Engineer: The target is an ABM domain-containing protein from Mesorhizobium, and the binder is a nanobody.

Target sequence: MTETLEIVTFRLKPGAEAAFAAANNLVADWLARQPGFVNRCLARRDDGGWVDVVRWRSREQALAAAGRIMAEIGDCEAMRAIDPASVAMEHSAIVISRP

Starting nanobody: QVQLQESGGGLVQPGGSLRLSCAASGFTFSESFMYWVRQAPEKGLEWVSTIYPDGSATYYKDSVKGRFTVSRDNAKNTLYLQMNSLKPEDAAQYYCATGGGGGFLFAYRGQGTQVTVSS

Modelled complex:
């Protein structure tokens, strides 16, 4: 089984940063319920941007979740905080994974 | 670069139908997720529908399920939204959207097309 790394980069709308981490509790709970979810790291970059890294058991499961996310939590505070013009997402096959 | 042009909006009575179109260029349409979003006065952008690059799966906001159908024609670089049984709450400016080149979310949108549902 080839696992998939999902990498999303983005910036926040002006003034949204203070509440963003707490607002992500809903996103974290939603992700944990998705078929194929393994784990997630959400990080702030030194330049003020953000990177969200999610590990999925398969590419198909990652894409299915990407297709559902707007329907299920697109109106949540965390999603509204994101500048949509800044978003990039990539999926990569995991070749090496070590503890 | 990425260009999106919506059309097909108009005035319709409650219960009526409209078909929206979105002409796309400047990116690889057949490899991109496409979305319909809408904005009513005094409201933020509201997601309406998602369609996969190859059209193999579609998703809808709960309030439009069964009434709206998204489709795409990758040979014509065109996205469609068939809207049936329209309600006053569906009145909004409708936009097609994409993240561009394999991206996600609504990084790029057109100018929109207005849907008005008269009482």
């Amino acid at each position: 089984m080839t696992e998939t790394l999902e990498i999303v980069t983005f910036r926040l709308k002006p003034g949204a940063e203070a509440a963003f981490a707490a607002a992500n509790n809903l996103v974290a709970d939603w992700l944990a319920r998705q078929p194929g979810f393994v784990n997630r790291c959400l990080a702030r970059r030194d330049d003020g941007g953000w990177v969200d890294v999610v590990r999925w058991r398969s590419r198909e499961q990652a894409l299915a979740a990407a297709g559902r996310i707007m329907a299920e939590i697109g109106d949540c505070e965390a999603m509204r905080a994101i500048d949509p013009a800044s978003v990039a997402m990539e999926h990569s096959a995991i070749v090496i994974s070590r503890p | 670069q990425v260009q999106l042009q919506e059309s097909g909006g108009g005035l319709v009575q409650p219960g009526g139908s409209l078909r929206l179109s979105c002409a796309a260029s400047g990116f690889t349409f057949s490899e991109s997720f496409m979305y319909w979003v809408r904005q009513a006065p005094e409201k933020g952008l509201e997601w309406v529908s998602t369609i996969y690059p190859d059209g193999s799966a579609t998703y809808y906001k709960d309030s439009v399920k069964g009434r709206f159908t998204v489709s795409r024609d990758n040979a014509k670089n065109t996205l469609y939204l068939q809207m049936n049984s329209l309600k006053p709450e569906d009145a909004a400016q409708y936009y097609c959207a994409t993240g561009g080149g394999g991206g996600f979310l609504f990084a790029y949108r057109g100018q929109g097309t207005q849907v008005t549902v008269s009482s």

Where is the site?

Analyst: The modelled site spans the target's helical stretch from Leu63 to Ala71, several residues from Met79 to Met89, and strand residue Val8. Structures and effects alike come from computed predictions of the interface, not from measurement. Numbering is sequential along each chain. Each step mutates the template, meaning the best nanobody so far.

Engineer: Step 1 pairs p.Tyr52Arg in CDR2 with p.Gly102Ala in CDR3. What do the original residues touch?

Analyst: The starting nanobody has no reliable placement, so its contacts are unknown. The pair is disfavored by the calculation, and the variant's placement is also uncertain.

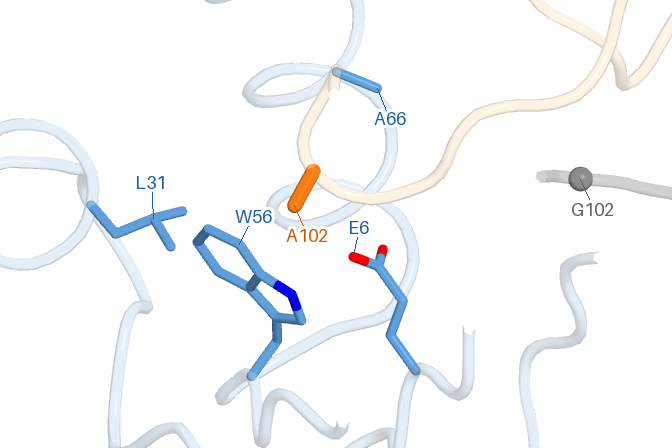
The p.Gly102Ala site, old binder overlaid on the new pose, with the old residue gray, the new orange, and target Glu6, Leu31, Trp56 and Ala66 blue. Dashes in these pictures mark polar contacts in a single prediction; the discussion ignores those that don't recur across predictions.

Engineer: What about step 2, p.Tyr52Asn with p.Phe106Pro in CDR3?

Analyst: It is predicted to weaken binding. Two aromatic rings go, but without a dependable pose neither mutation can be blamed.

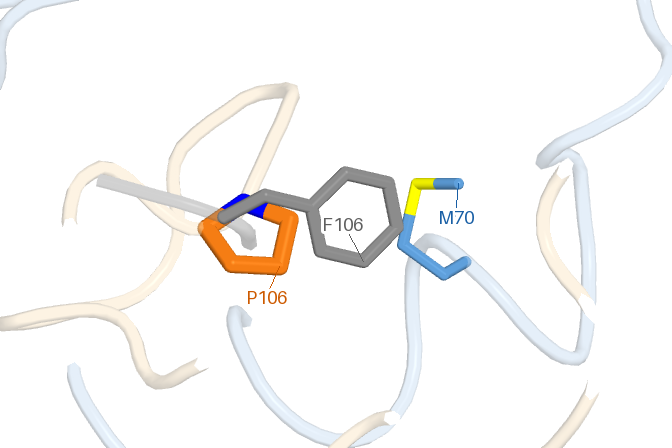
An overlay of p.Phe106Pro beside target Met70.

Engineer: Step 3 combines p.Phe106Glu and p.Ala107Leu.

Analyst: That gives a predicted loss. CDR3 gains a negative charge and a larger aliphatic side chain, whose partners remain unresolved.

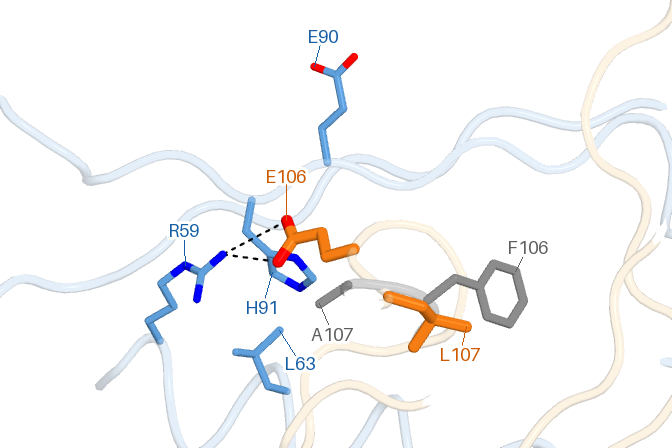
An overlay of p.Phe106Glu and p.Ala107Leu with target Arg59, Leu63, Glu90 and His91.

Engineer: And step 4, p.Tyr52Ala with p.Leu105Phe?

Analyst: Predicted binding is about the same, so the template stays. The pose is still uncertain, and the mutations could be neutral or cancel out.

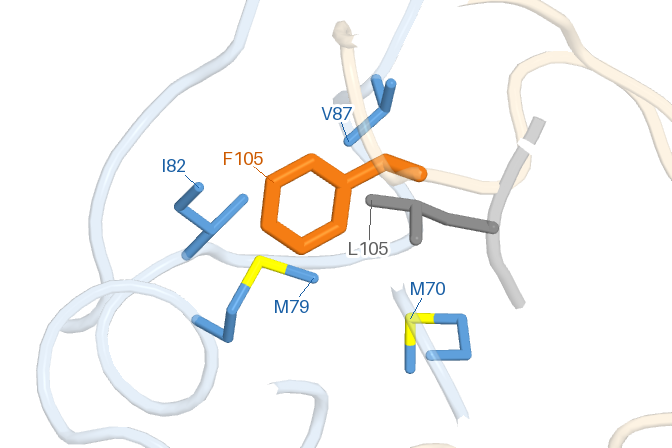
The p.Leu105Phe site with target Met70, Met79, Ile82 and Val87.

Engineer: Step 5 is p.Phe106Trp alone.

Analyst: The calculation is essentially indifferent. A larger ring here does not settle the nanobody into place.

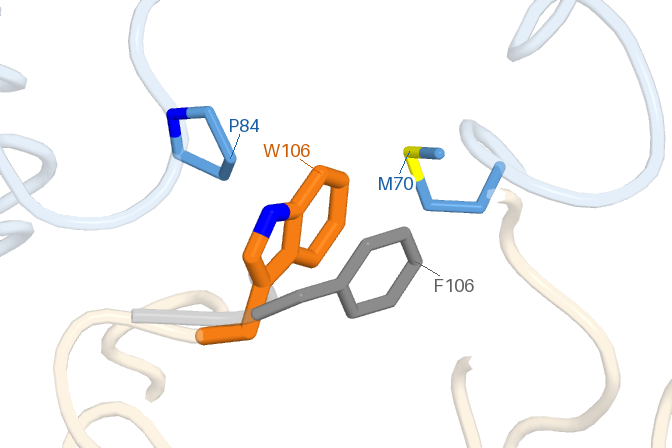
The p.Phe106Trp site with target Met70 and Pro84.

Engineer: Step 6 joins p.Thr50His in CDR2 to p.Ala107Met.

Analyst: The calculation disfavors it. Both side chains grow, but no trustworthy structure explains the result.

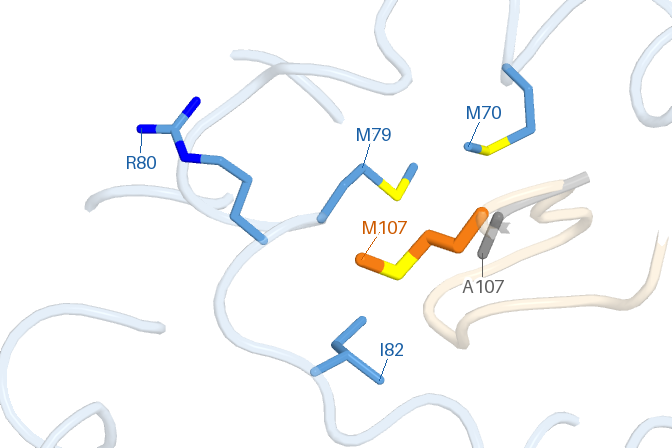
An overlay of p.Ala107Met with target Met70, Met79, Arg80 and Ile82.

Engineer: In step 7, p.Thr50His comes with p.Phe104Tyr.

Analyst: This is a predicted loss, again with no clear placement. His50 appears in two disfavored pairs, which casts suspicion on it without isolating it.

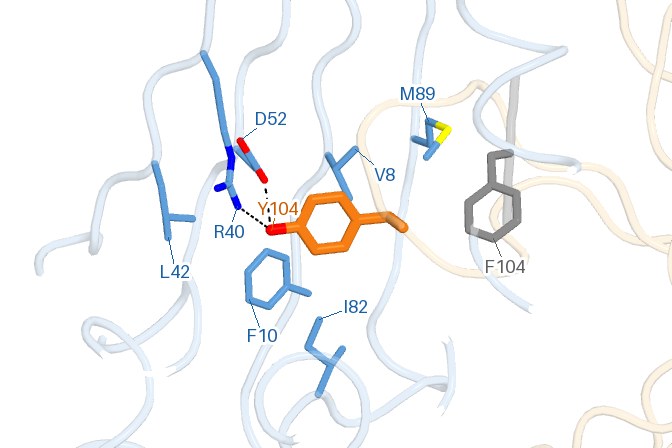
An overlay of p.Phe104Tyr with target residues including Val8, Phe10, Ile82 and Met89.

Engineer: How does step 8, p.Tyr52Leu with p.Phe106Pro, compare with the start?

Analyst: It brings a large predicted gain and becomes the template. The pose is now well defined: binder Pro106 rests against target Met70, while Leu52 grazes target Leu63 and Gly67. Proline restricts the backbone and may steady CDR3, and leucine may suit the nonpolar helix surface. The same proline was disfavored alongside Asn52, so the residue at 52 matters, though proline's own share is unknown.

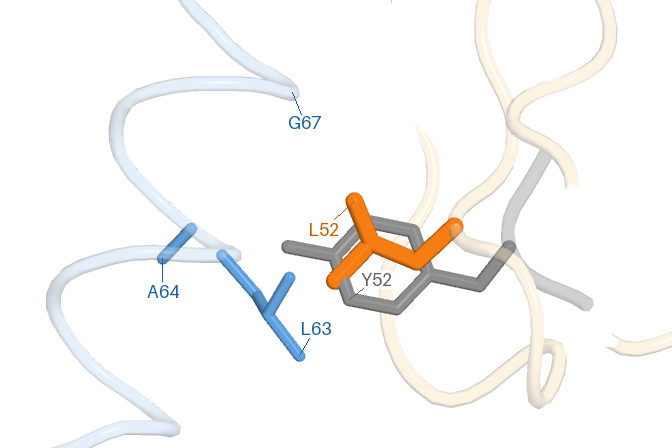
The p.Tyr52Leu site with target Leu63, Ala64 and Gly67.

Engineer: Step 9 makes p.Gly103Asn and p.Phe104Tyr in CDR3.

Analyst: In the template, Gly103 brushes target Val87, and Phe104 nestles among target Val8, Ile69, Val87 and Met89. The pair is predicted to weaken binding. Asn103 leans on target Val87 and hydrogen-bonds to its backbone and that of Pro84. Tyr104 trades target Val87 for Ala66, and binder Phe33 loses target Met89. Placing a hydroxyl among nonpolar groups may cost more than the new bonds repay, though either mutation could be responsible.

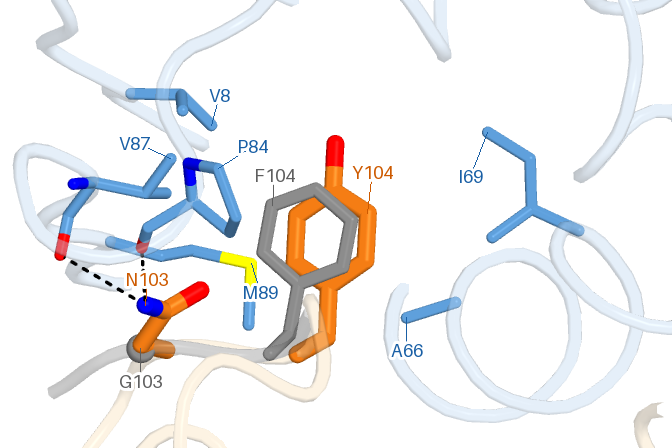
The p.Gly103Asn and p.Phe104Tyr sites with target Val8, Ala66, Ile69, Pro84, Val87 and Met89.

Engineer: What happens in step 10, with p.Ala57Gly and p.Leu105Phe?

Analyst: Ala57 in CDR2 has no lasting contact, while Leu105 lies against target Ile82, Pro84 and Val87. The result is a predicted loss. Phe105 keeps those partners and adds target Met79, but binder Phe33 and Thr50 lose target Met89 and Gly67, respectively. The ring may nudge the interface, or glycine may loosen CDR2. An added contact does not guarantee a better overall fit.

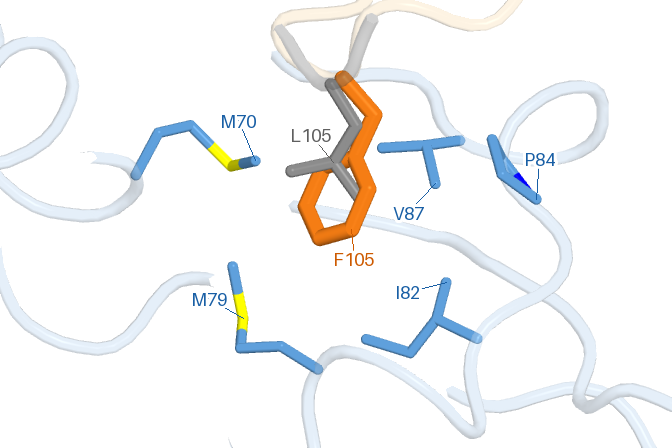
The p.Leu105Phe site with target Met70, Met79, Ile82, Pro84 and Val87.

Engineer: Step 11 is p.Phe33Ile in CDR1.

Analyst: Phe33 bridges target Leu63, Ala66 and Gly67 on the helix and Met89 on a strand. Its replacement is disfavored by the calculation. Ile33 retains only target Leu63 and Ala66. In CDR3, Leu105 gains target Met70 while Pro106 loses it, and Ala107 loses target Pro84. Isoleucine is hydrophobic too, but probably lacks the ring's reach.

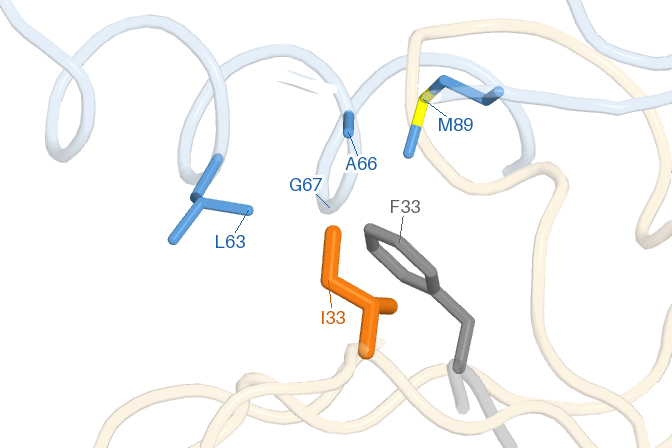
The p.Phe33Ile site with target Leu63, Ala66, Gly67 and Met89.

Engineer: And p.Leu52Thr, in step 12?

Analyst: Leu52 makes only glancing contact with target Leu63 and Gly67. The mutation is predicted to weaken binding sharply. Thr52 just reaches target Leu63, and binder Leu105 loses target Pro84. A short polar side chain may suit this surface poorly, but such modest contact changes do not explain the size of the effect.

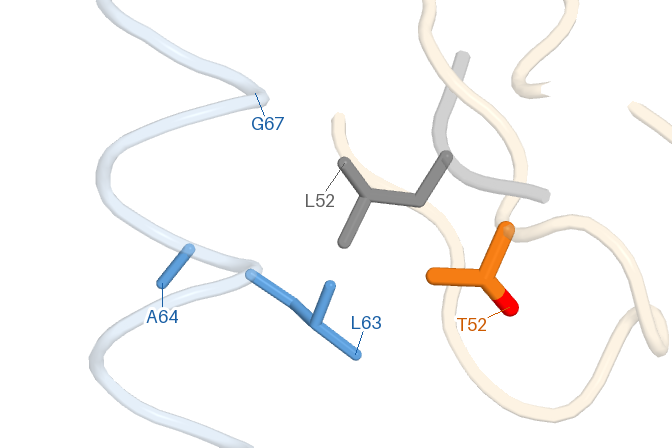
The p.Leu52Thr site with target Leu63, Ala64 and Gly67.

Engineer: Step 13 introduces p.Leu105Arg.

Analyst: Leu105 covers the patch formed by target Ile82, Pro84 and Val87. The predicted loss is large. Arg105 instead hydrogen-bonds to the backbone of target Met79, and the nanobody shifts. A charged group is costly to strip of water, which likely makes it a poor match for that nonpolar patch.

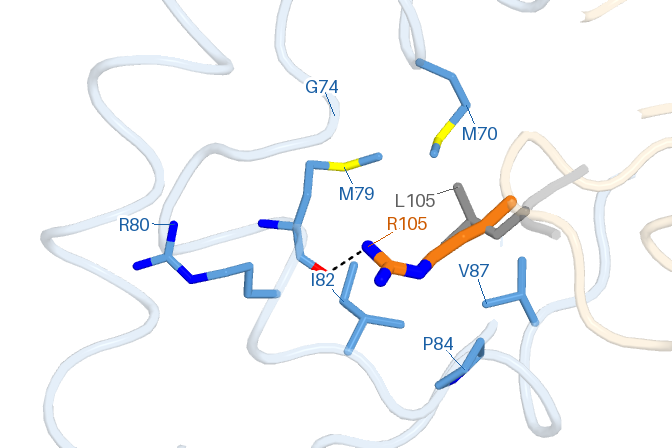
The p.Leu105Arg site with target residues including Met79, Ile82, Pro84 and Val87.

Engineer: What does p.Leu52Val do in step 14?

Analyst: It replaces the leucine skimming target Leu63 and Gly67, and the calculation disfavors it. Val52 only brushes target Gly67, while binder Phe33 loses target Met89 and Thr50 loses target Gly67. Valine fares less badly than the similarly shaped threonine, suggesting that both nonpolar character and leucine's length help.

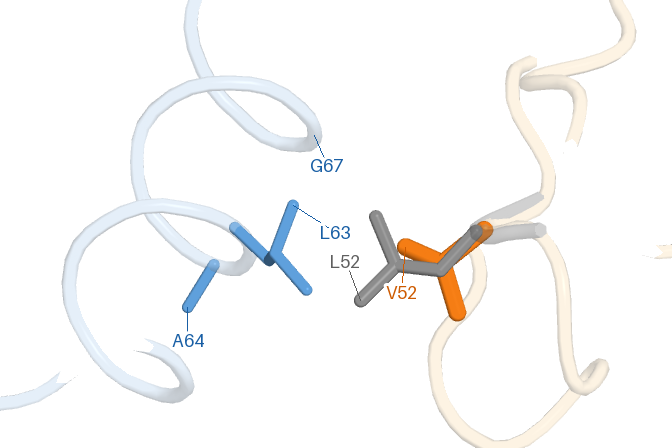
The p.Leu52Val site with target Leu63, Ala64 and Gly67.

Engineer: Step 15 is p.Tyr59Gln in CDR2.

Analyst: Tyr59 lies over target Gly67 and Arg68. The mutation is strongly disfavored by the calculation. The pose changes, and Gln59 meets target Leu63 and Ala64, a helical turn away. Glycine leaves an open spot on a helix, which a flat ring probably covers better than a flexible amide.

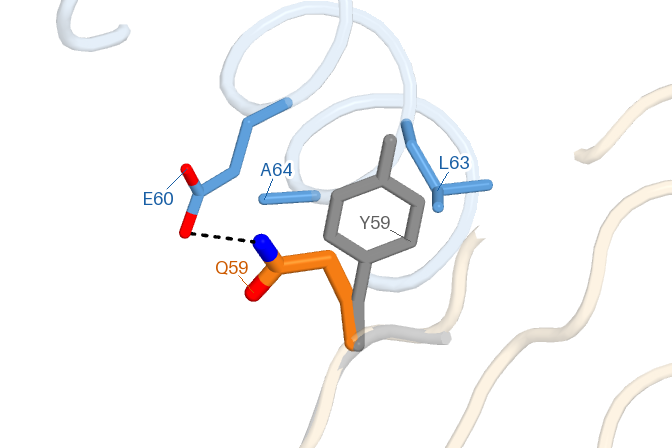
An overlay of p.Tyr59Gln with target Glu60, Leu63 and Ala64.

Engineer: How about step 16, p.Phe33His?

Analyst: The template's ring contacts target Leu63, Ala66, Gly67 and Met89. Histidine is predicted to weaken binding. It hydrogen-bonds to the backbone of target Leu63 and keeps Ala66, but gives up Gly67 and Met89. As with isoleucine, the missing span from helix to strand seems to matter.

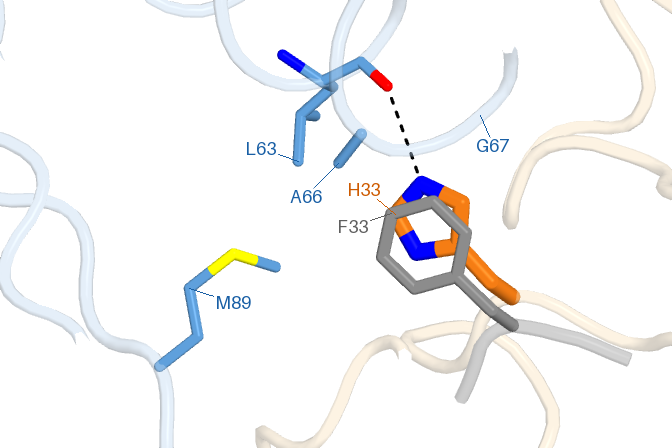
The p.Phe33His site with target Leu63, Ala66, Gly67 and Met89.

Engineer: Step 17 makes p.Gly101Lys in CDR3.

Analyst: Gly101 has no persistent partner on the target. The mutation is predicted to strengthen binding and joins the template. Lys101 has no persistent partner either, and binder Leu105 loses target Val87, so contacts do not explain the gain. Replacing glycine might limit the loop's flexibility.

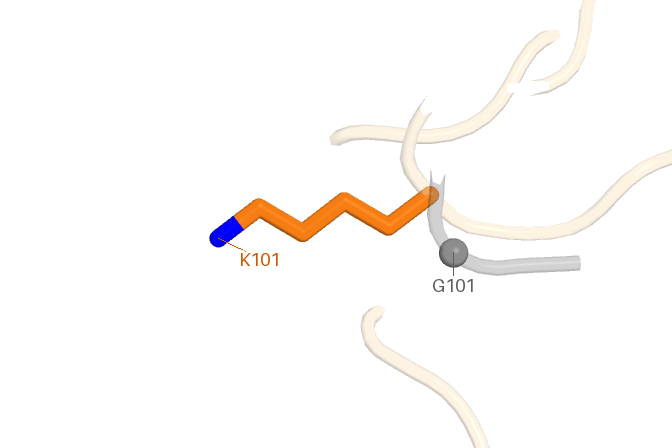
The p.Gly101Lys site, with no target residue close enough to draw.

Engineer: Step 18 pairs p.Tyr35Ile in CDR1 with p.Tyr59Phe.

Analyst: Tyr35 presses against target Met70, and Tyr59 against target Gly67 and Arg68. Together the mutations give a large predicted loss. Phe59 keeps both partners, but Ile35 holds none and the nanobody moves. Binder Phe33 loses target Gly67, Phe104 loses target Val8, and Gly102 loses its backbone hydrogen bond to target Met89. Removing the ring at 35 is a plausible cause, although the lost hydroxyl at 59 may contribute.

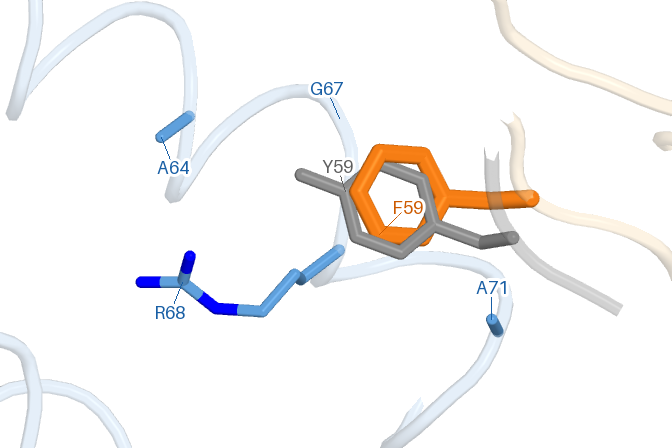
The p.Tyr59Phe site with target Ala64, Gly67, Arg68 and Ala71.

Engineer: Which design is best overall?

Analyst: The step 17 template, carrying p.Tyr52Leu, p.Gly101Lys and p.Phe106Pro. It shows a large predicted gain over the start, with a confidently modelled interface.

Final nanobody: QVQLQESGGGLVQPGGSLRLSCAASGFTFSESFMYWVRQAPEKGLEWVSTILPDGSATYYKDSVKGRFTVSRDNAKNTLYLQMNSLKPEDAAQYYCATGGKGGFLPAYRGQGTQVTVSS

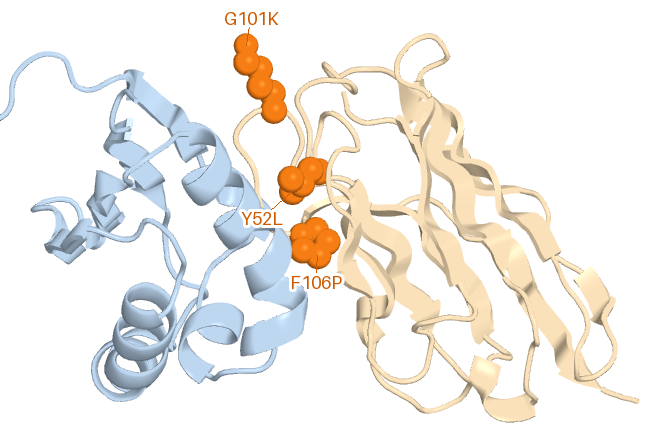
The whole final complex, target pale blue and binder pale orange, with side chains that differ from the start as orange spheres.

Engineer: What does this target want from a binder?

Analyst: The predictions favor broad, mostly nonpolar coverage. On the helix, they favor aromatic binder residues: Phe33 reaching across to target Met89, Tyr59 over target Gly67 and Arg68, and probably Tyr35 on target Met70. Binder Thr50 also meets target Gly67, and framework Trp47, never varied, covers target Met70 and Ala71. Leucine is preferred at binder position 52 despite its light contact.

In CDR3, the favored arrangement bonds Gly102 backbone to backbone with target Met89 and sets Phe104 among target Val8, Ile69, Val87 and Met89. Leu105 covers target Ile82 and Pro84, Pro106 meets target Met70, and Ala107 sits against target Pro84 and Ala85. Lysine is favored over glycine at 101, apparently indirectly.

The predictions argue against smaller or more polar side chains at binder positions 33 and 52, losing the ring at 59, and arginine at 105. None of the variants that trade nonpolar contacts for new hydrogen bonds is favored.